A tryptophan on a helix of the target, an HPt domain-containing protein from Flavobacteriaceae, offered its broad indole ring to a 118-residue nanobody. Nothing described here was measured, and every structure and every effect on binding is a prediction.

Target sequence: MDVVPNLDYICQLSQGDKSFIHEILQVIKKELPLEIWTYNLHLAEEDFVMAAEDVHKLKHKISILGMEKGYHLAVDHEENLIKGNVSLKLDFDEILELMLCFIEKT

Starting nanobody sequence: EVQLVESGGGLVQPGGSLTLSCAASGFTFSRYDMAWYRQAPGKKRELVAGVTSTGITAYMDSVKGRFTISRDNAKNSVYLQMNSLRAEDTAVYYCAAFKLVLRNPGYWGQGTLVTVSS

With each chain numbered sequentially, rather than by an antibody scheme, that tryptophan was W37. The binder's D33, L47, T52 and A58 surrounded it, and the binder's Y37 hydrogen-bonded to its backbone. Framework residues covered target L34 and L41, CDR2 reached target E104, and CDR3 lay against target N40, A44, L96 and E97. Each variant was made from and compared with the working design, the best sequence up to that point.

The expected effect of D33Y, in CDR1, was that binding became neither stronger nor weaker. The aspartate had both touched and hydrogen-bonded to target W37. Tyrosine kept the packing, gave up the hydrogen bond and reached the target's L100. Elsewhere, binder F98 and V101 settled against target W37 and E97 respectively, while binder P105 left target A44. Gains and losses may have cancelled, and the change was not kept.

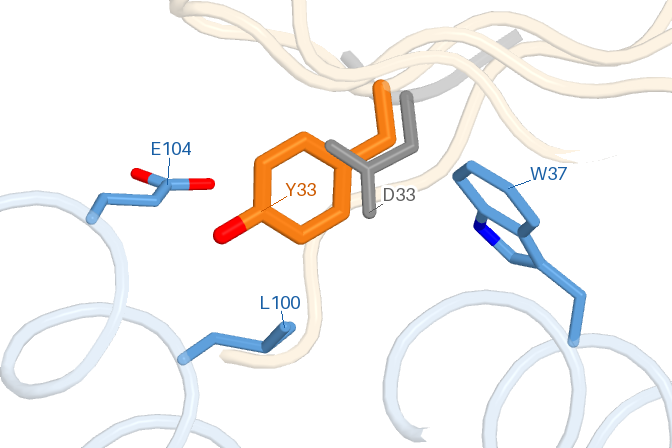
D33Y is shown with the old side chain in gray, the new one in orange, and target W37, L100 and E104 in blue. Throughout, dashed lines are the polar contacts of just the one model drawn; the text follows the consensus of the predictions, so the two can differ.

With I56P, in CDR2, the predicted affinity fell sharply. Isoleucine had rested against target E104, whereas the proline variant could not be placed reliably on the target. Proline restricts the backbone and lacks an amide hydrogen, so it may have distorted the loop as well as shortening the side chain's reach.

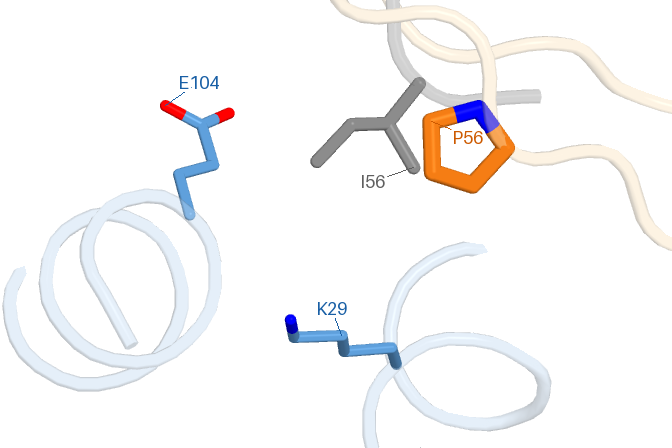
I56P is shown with target K29 and E104.

According to the structural model, V101G in CDR3 greatly increased binding. Valine had only grazed target E97, but with glycine the backbone at this position formed a hydrogen bond to target D93. Glycine can adopt conformations that a branched residue disfavors, which probably let the main chain approach the helix. V101G entered the working design.

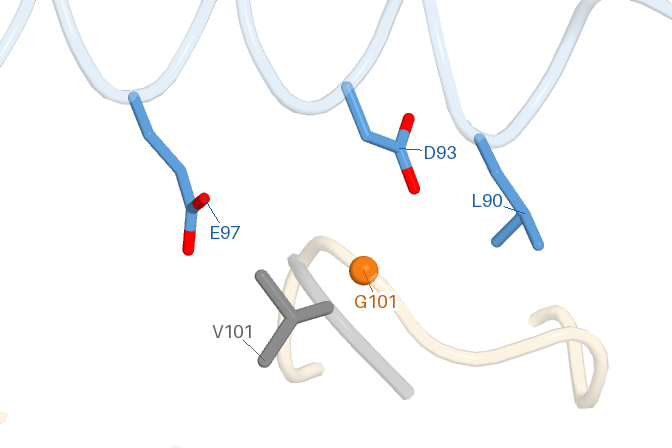
V101G is shown with target L90, D93 and E97.

Computed affinity following A58D turned out much lower. The methyl group of this CDR2 alanine had fitted against target L34 and W37, and with aspartate no dependable complex emerged. A carboxylate in such nonpolar surroundings would presumably lose its water without gaining a partner.

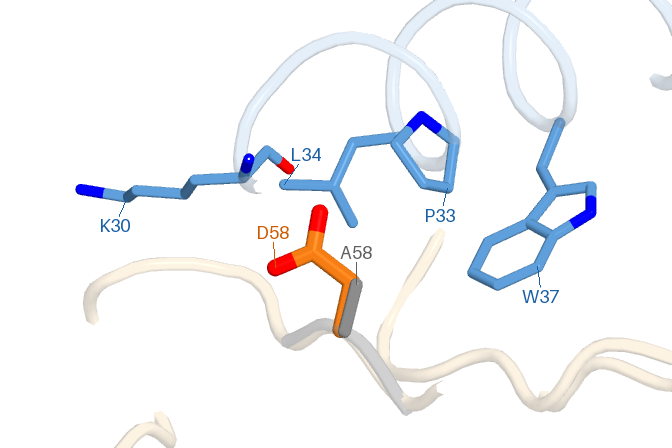
A58D is laid onto the earlier design's pose, beside target K30, P33, L34 and W37.

The change G50D, also in CDR2, was predicted to be highly unfavorable for binding. Glycine had lain at the very edge of contact with target W37, and the variant's position on the target was uncertain. Aspartate may have brought both bulk and charge into a space with little room for either.

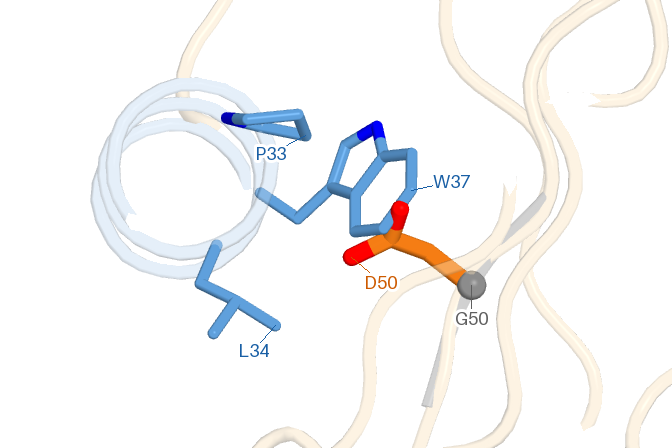
G50D is superimposed on the earlier design's pose, with target P33, L34 and W37.

The predicted effect of L100H, in the binder's CDR3, was much weaker binding. Leucine had lain across target D93, L96 and E97, while histidine yielded no trustworthy arrangement. Even acidic residues have nonpolar methylene groups, and leucine plausibly matched these and the neighboring target leucine better than a flat, polar ring could.

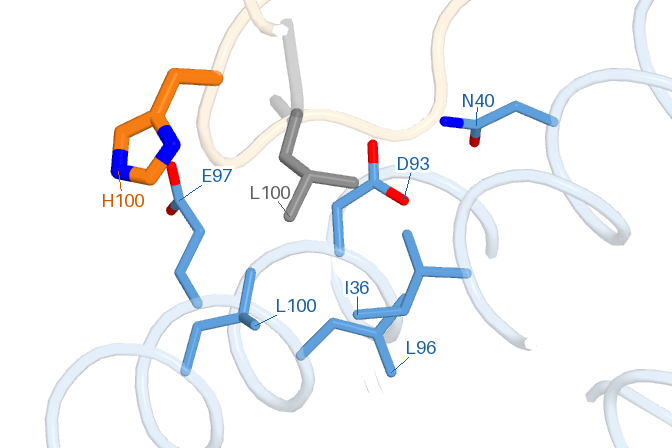
Binder L100H is laid onto the earlier design's pose, with target residues including D93, L96 and E97.

With L100V at the same binder position, the modelled affinity dropped steeply. Valine still touched target D93 and E97, but met E94 in place of L96, and the hydrogen bond from the binder's G101 backbone to target D93 disappeared. Nonpolar character alone seemed insufficient: leucine's length and shape may have been needed to seat the loop.

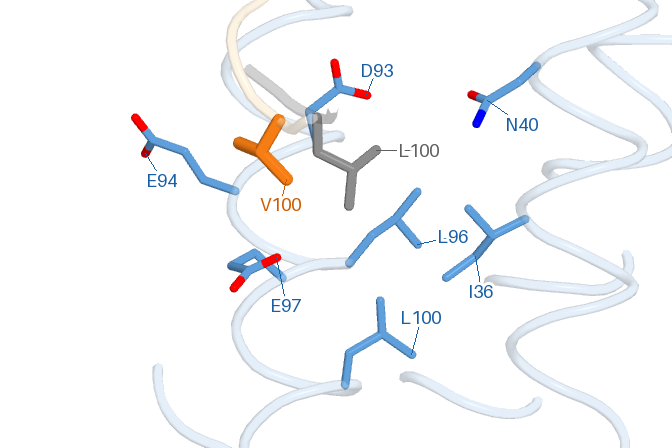
Binder L100V is shown with target residues including D93, E94, L96 and E97.

According to the model, T52V in CDR2 greatly decreased binding. Threonine had leaned on target W37, and the valine variant found no well-defined placement. The two side chains are nearly the same shape, which points to a role for the hydroxyl group, although the contacts with the target did not reveal one.

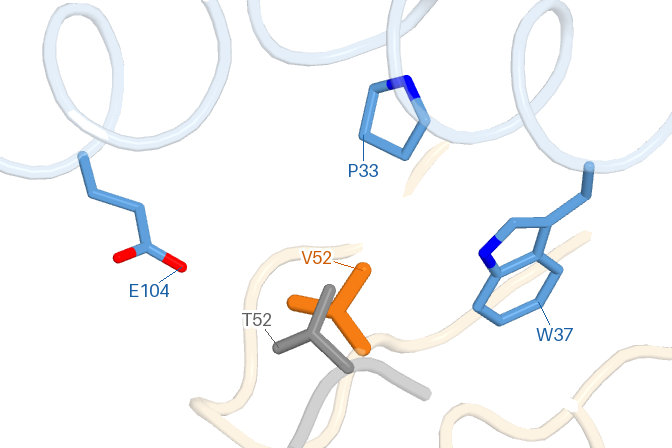
T52V is shown with target P33, W37 and E104.

Predicted affinity following T54S came out far lower. This CDR2 threonine had hydrogen-bonded to target E104, and the serine variant could not be positioned with any assurance. Serine retains a hydroxyl, so the contacts alone did not explain the loss. Threonine's methyl group may have helped to orient the bond.

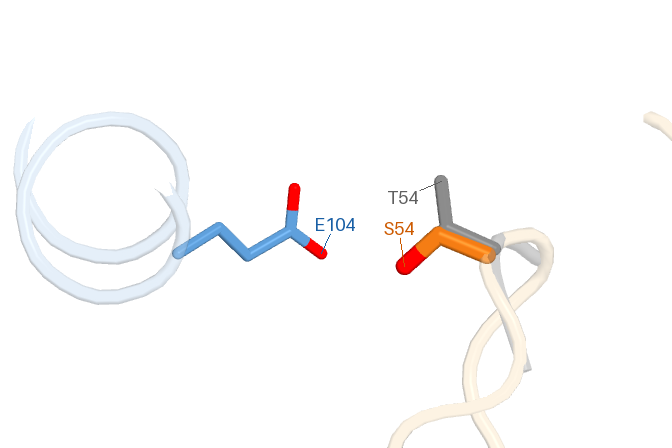
T54S is overlaid on the earlier design's pose, next to target E104.

The computed effect of G50I was strongly unfavorable for binding. Where glycine had just brushed target W37, isoleucine left the complex unresolved. Because isoleucine is uncharged, the result suggested that bulk was enough to disturb this position, even with a side chain chemically suited to an indole.

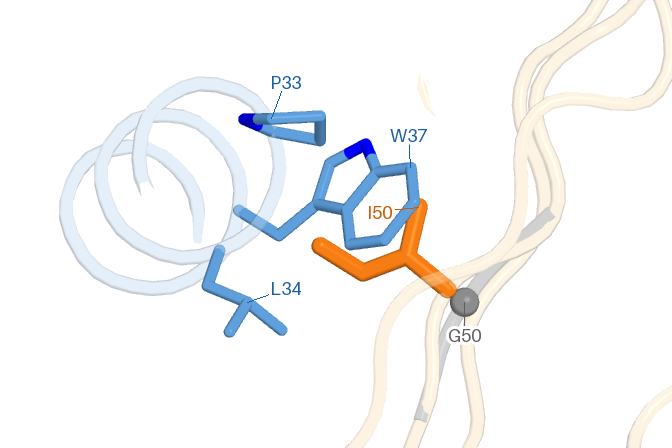
G50I is laid onto the earlier design's pose, with target P33, L34 and W37.

The expected consequence of Y59R, in CDR2, was that binding grew much weaker. Tyrosine had made only marginal contact with target L34, yet arginine gave no credible binding geometry. So slight a contact did not account for the result, and the ring may instead have supported the nanobody's own structure.

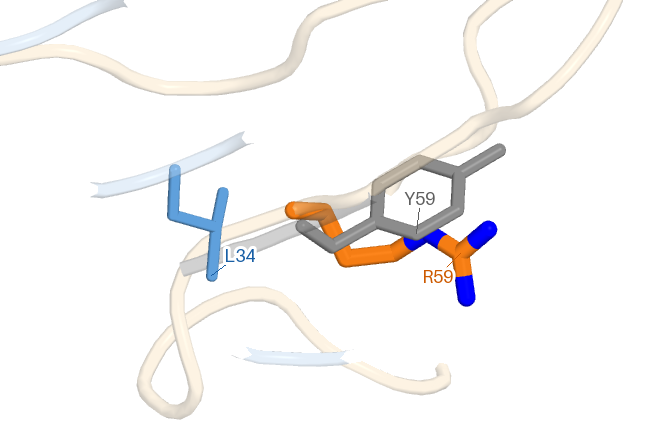
Y59R is superimposed on the earlier design's pose, near target L34.

With G50V, the predicted affinity fell a long way. Glycine's glancing approach to target W37 gave way to a complex that could not be modelled reliably. Valine is smaller than isoleucine, but it was apparently still too large for the space.

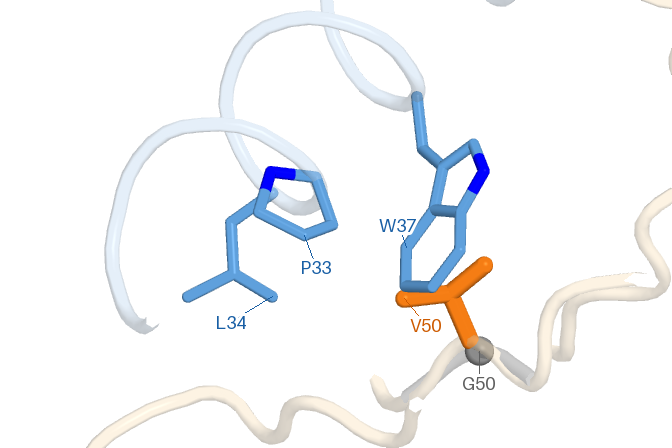
G50V is overlaid on the earlier design's pose, with target P33, L34 and W37.

In the structural model, the binder change L100K reduced binding severely. Leucine's packing against target D93, L96 and E97 dwindled to a faint contact between lysine and E97, and binder G101 lost its backbone hydrogen bond to target D93. A positive charge might seem a natural match for this acidic patch, but it evidently could not replace the fit of leucine.

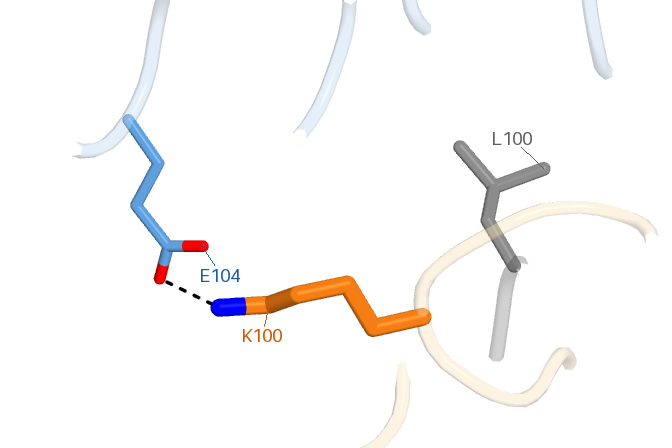
Binder L100K is shown with target E104, the old binder laid onto the new pose.

Modelled affinity following F98Y, in CDR3, proved much lower. Phenylalanine had rested on target N40, and the tyrosine variant had no convincing placement. The only addition was a hydroxyl at the tip of the ring, which may have made a rigid side chain too long for its space.

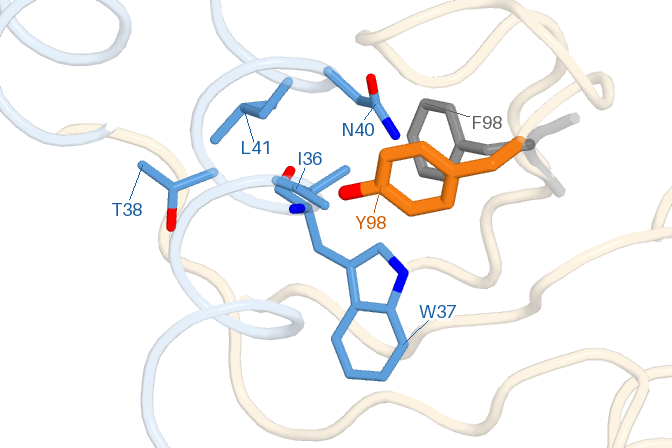
F98Y is laid onto the earlier design's pose, with target residues including W37, N40 and L41.

The change G50W was computed to be unfavorable for binding. Glycine had scarcely touched target W37, whereas tryptophan lay against target L13, F20, I24 and I64, with the nanobody in a different pose. These contacts therefore did not add to the original interface, and the shift was consistent with a lack of room at binder position 50.

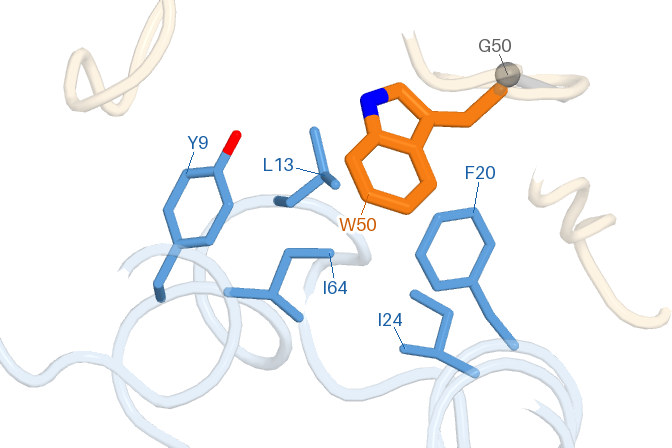
G50W is shown with target Y9, L13, F20, I24 and I64, the old binder laid onto the new pose.

The predicted effect of G101D was a large weakening of binding. Glycine's backbone hydrogen bond to target D93 was lost, and aspartate hardly reached that residue. Repulsion between carboxylates may have contributed, but uncharged valine had also lacked the bond, so the simpler inference was that the loop needed glycine's small size or flexibility.

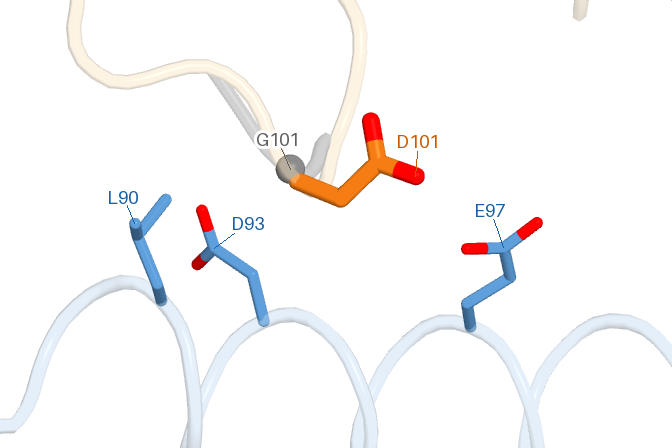
G101D is shown with target L90, D93 and E97.

With D33S, the predicted affinity of the binder for the target rose. Serine stayed against target W37 without the hydrogen bond that aspartate had made. Holding a charge beside the indole may have cost more than that bond returned. Tyrosine had also removed the charge, in an earlier background and without benefit, so small size probably mattered too. D33S joined V101G in the working design.

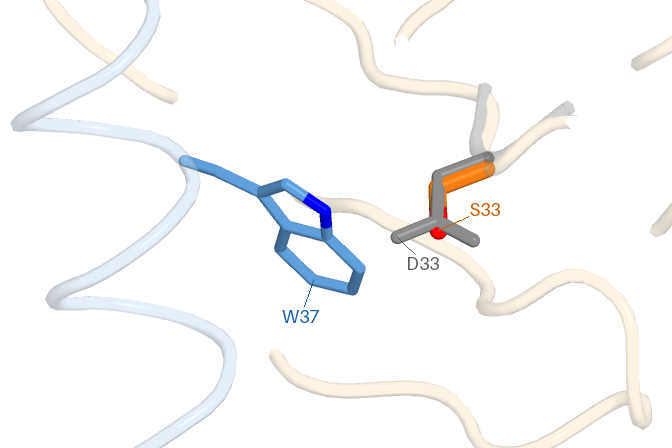
D33S is shown with target W37.

According to the structural model, F98L left binding essentially unaffected. Leucine preserved phenylalanine's contact with target N40 and also touched target W37. An aromatic ring thus appeared dispensable here, but the added contact brought no clear advantage, and the working design retained F98.

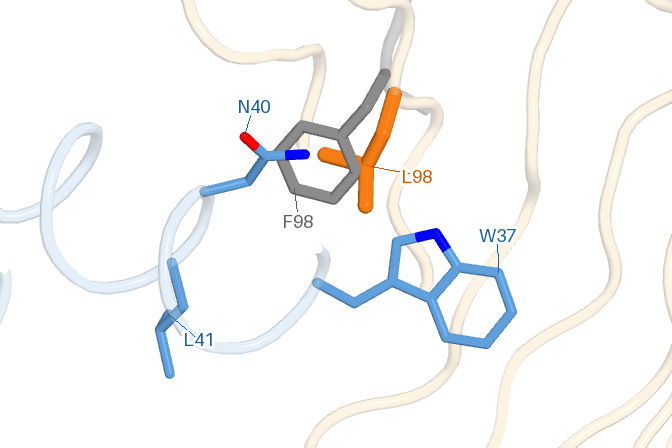
F98L is shown with target W37, N40 and L41.

Computed affinity following F98N turned out about the same. Asparagine lay against target N40, as phenylalanine had, and added a hydrogen bond to it. Binder S33 gained a hydrogen bond to target W37, binder A35 met the same residue, and binder R45 formed a salt bridge with target E45. The cost of stripping water from polar groups may have offset these gains, and the change was not carried forward.

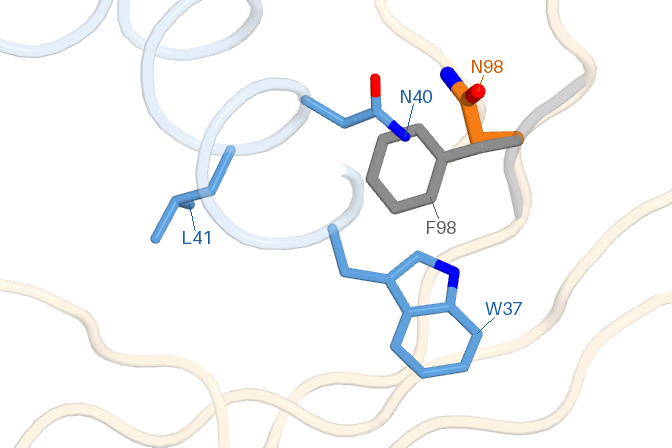
F98N is shown with target W37, N40 and L41.

The best design overall was D33S/V101G, which was predicted to bind far better than the starting nanobody and had a confidently modelled interface.

Final nanobody sequence: EVQLVESGGGLVQPGGSLTLSCAASGFTFSRYSMAWYRQAPGKKRELVAGVTSTGITAYMDSVKGRFTISRDNAKNSVYLQMNSLRAEDTAVYYCAAFKLGLRNPGYWGQGTLVTVSS

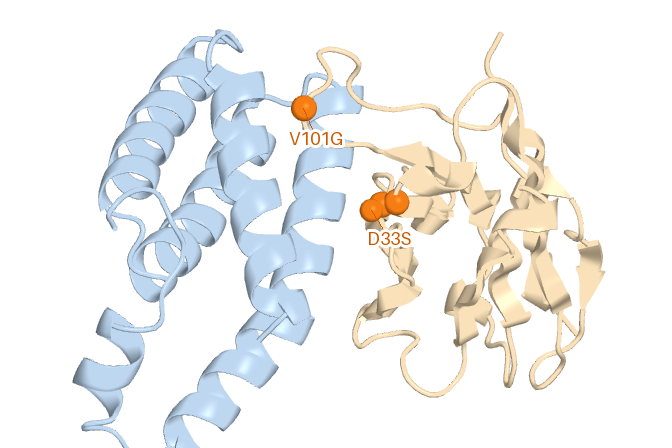
The whole final complex is shown with the target in pale blue, the binder in pale orange, and the side chains that differ from the start as orange spheres.

The predictions favored a binder that enclosed target W37 and L34 with closely fitting, uncharged residues. On the nanobody, this meant a small serine at 33, glycine at 50, threonine at 52 and alanine at 58, with T54 and I56 meeting target E104 and Y59 retained nearby. The framework's Y37, R45, L47, M60 and W108 covered the strip formed by target L34, W37 and L41, and binder K44 paired with target D47, although no variant tested these positions.

Along the target's acidic helix, the predictions favored shape and backbone hydrogen bonds over added charge. Binder position 100 needed leucine against target D93, L96 and E97, and position 101 needed glycine to bond with D93. Beside them, the backbone of binder L102 bonded to target K89, and binder R103 rested on target L90. Binder position 98, facing target N40, was more tolerant, accepting phenylalanine, leucine or asparagine. The changes to avoid in the binder were added bulk at 50, aspartate at 58 or 101, proline at 56, arginine at 59 and tyrosine at 98, along with the seemingly conservative T52V, T54S and L100V.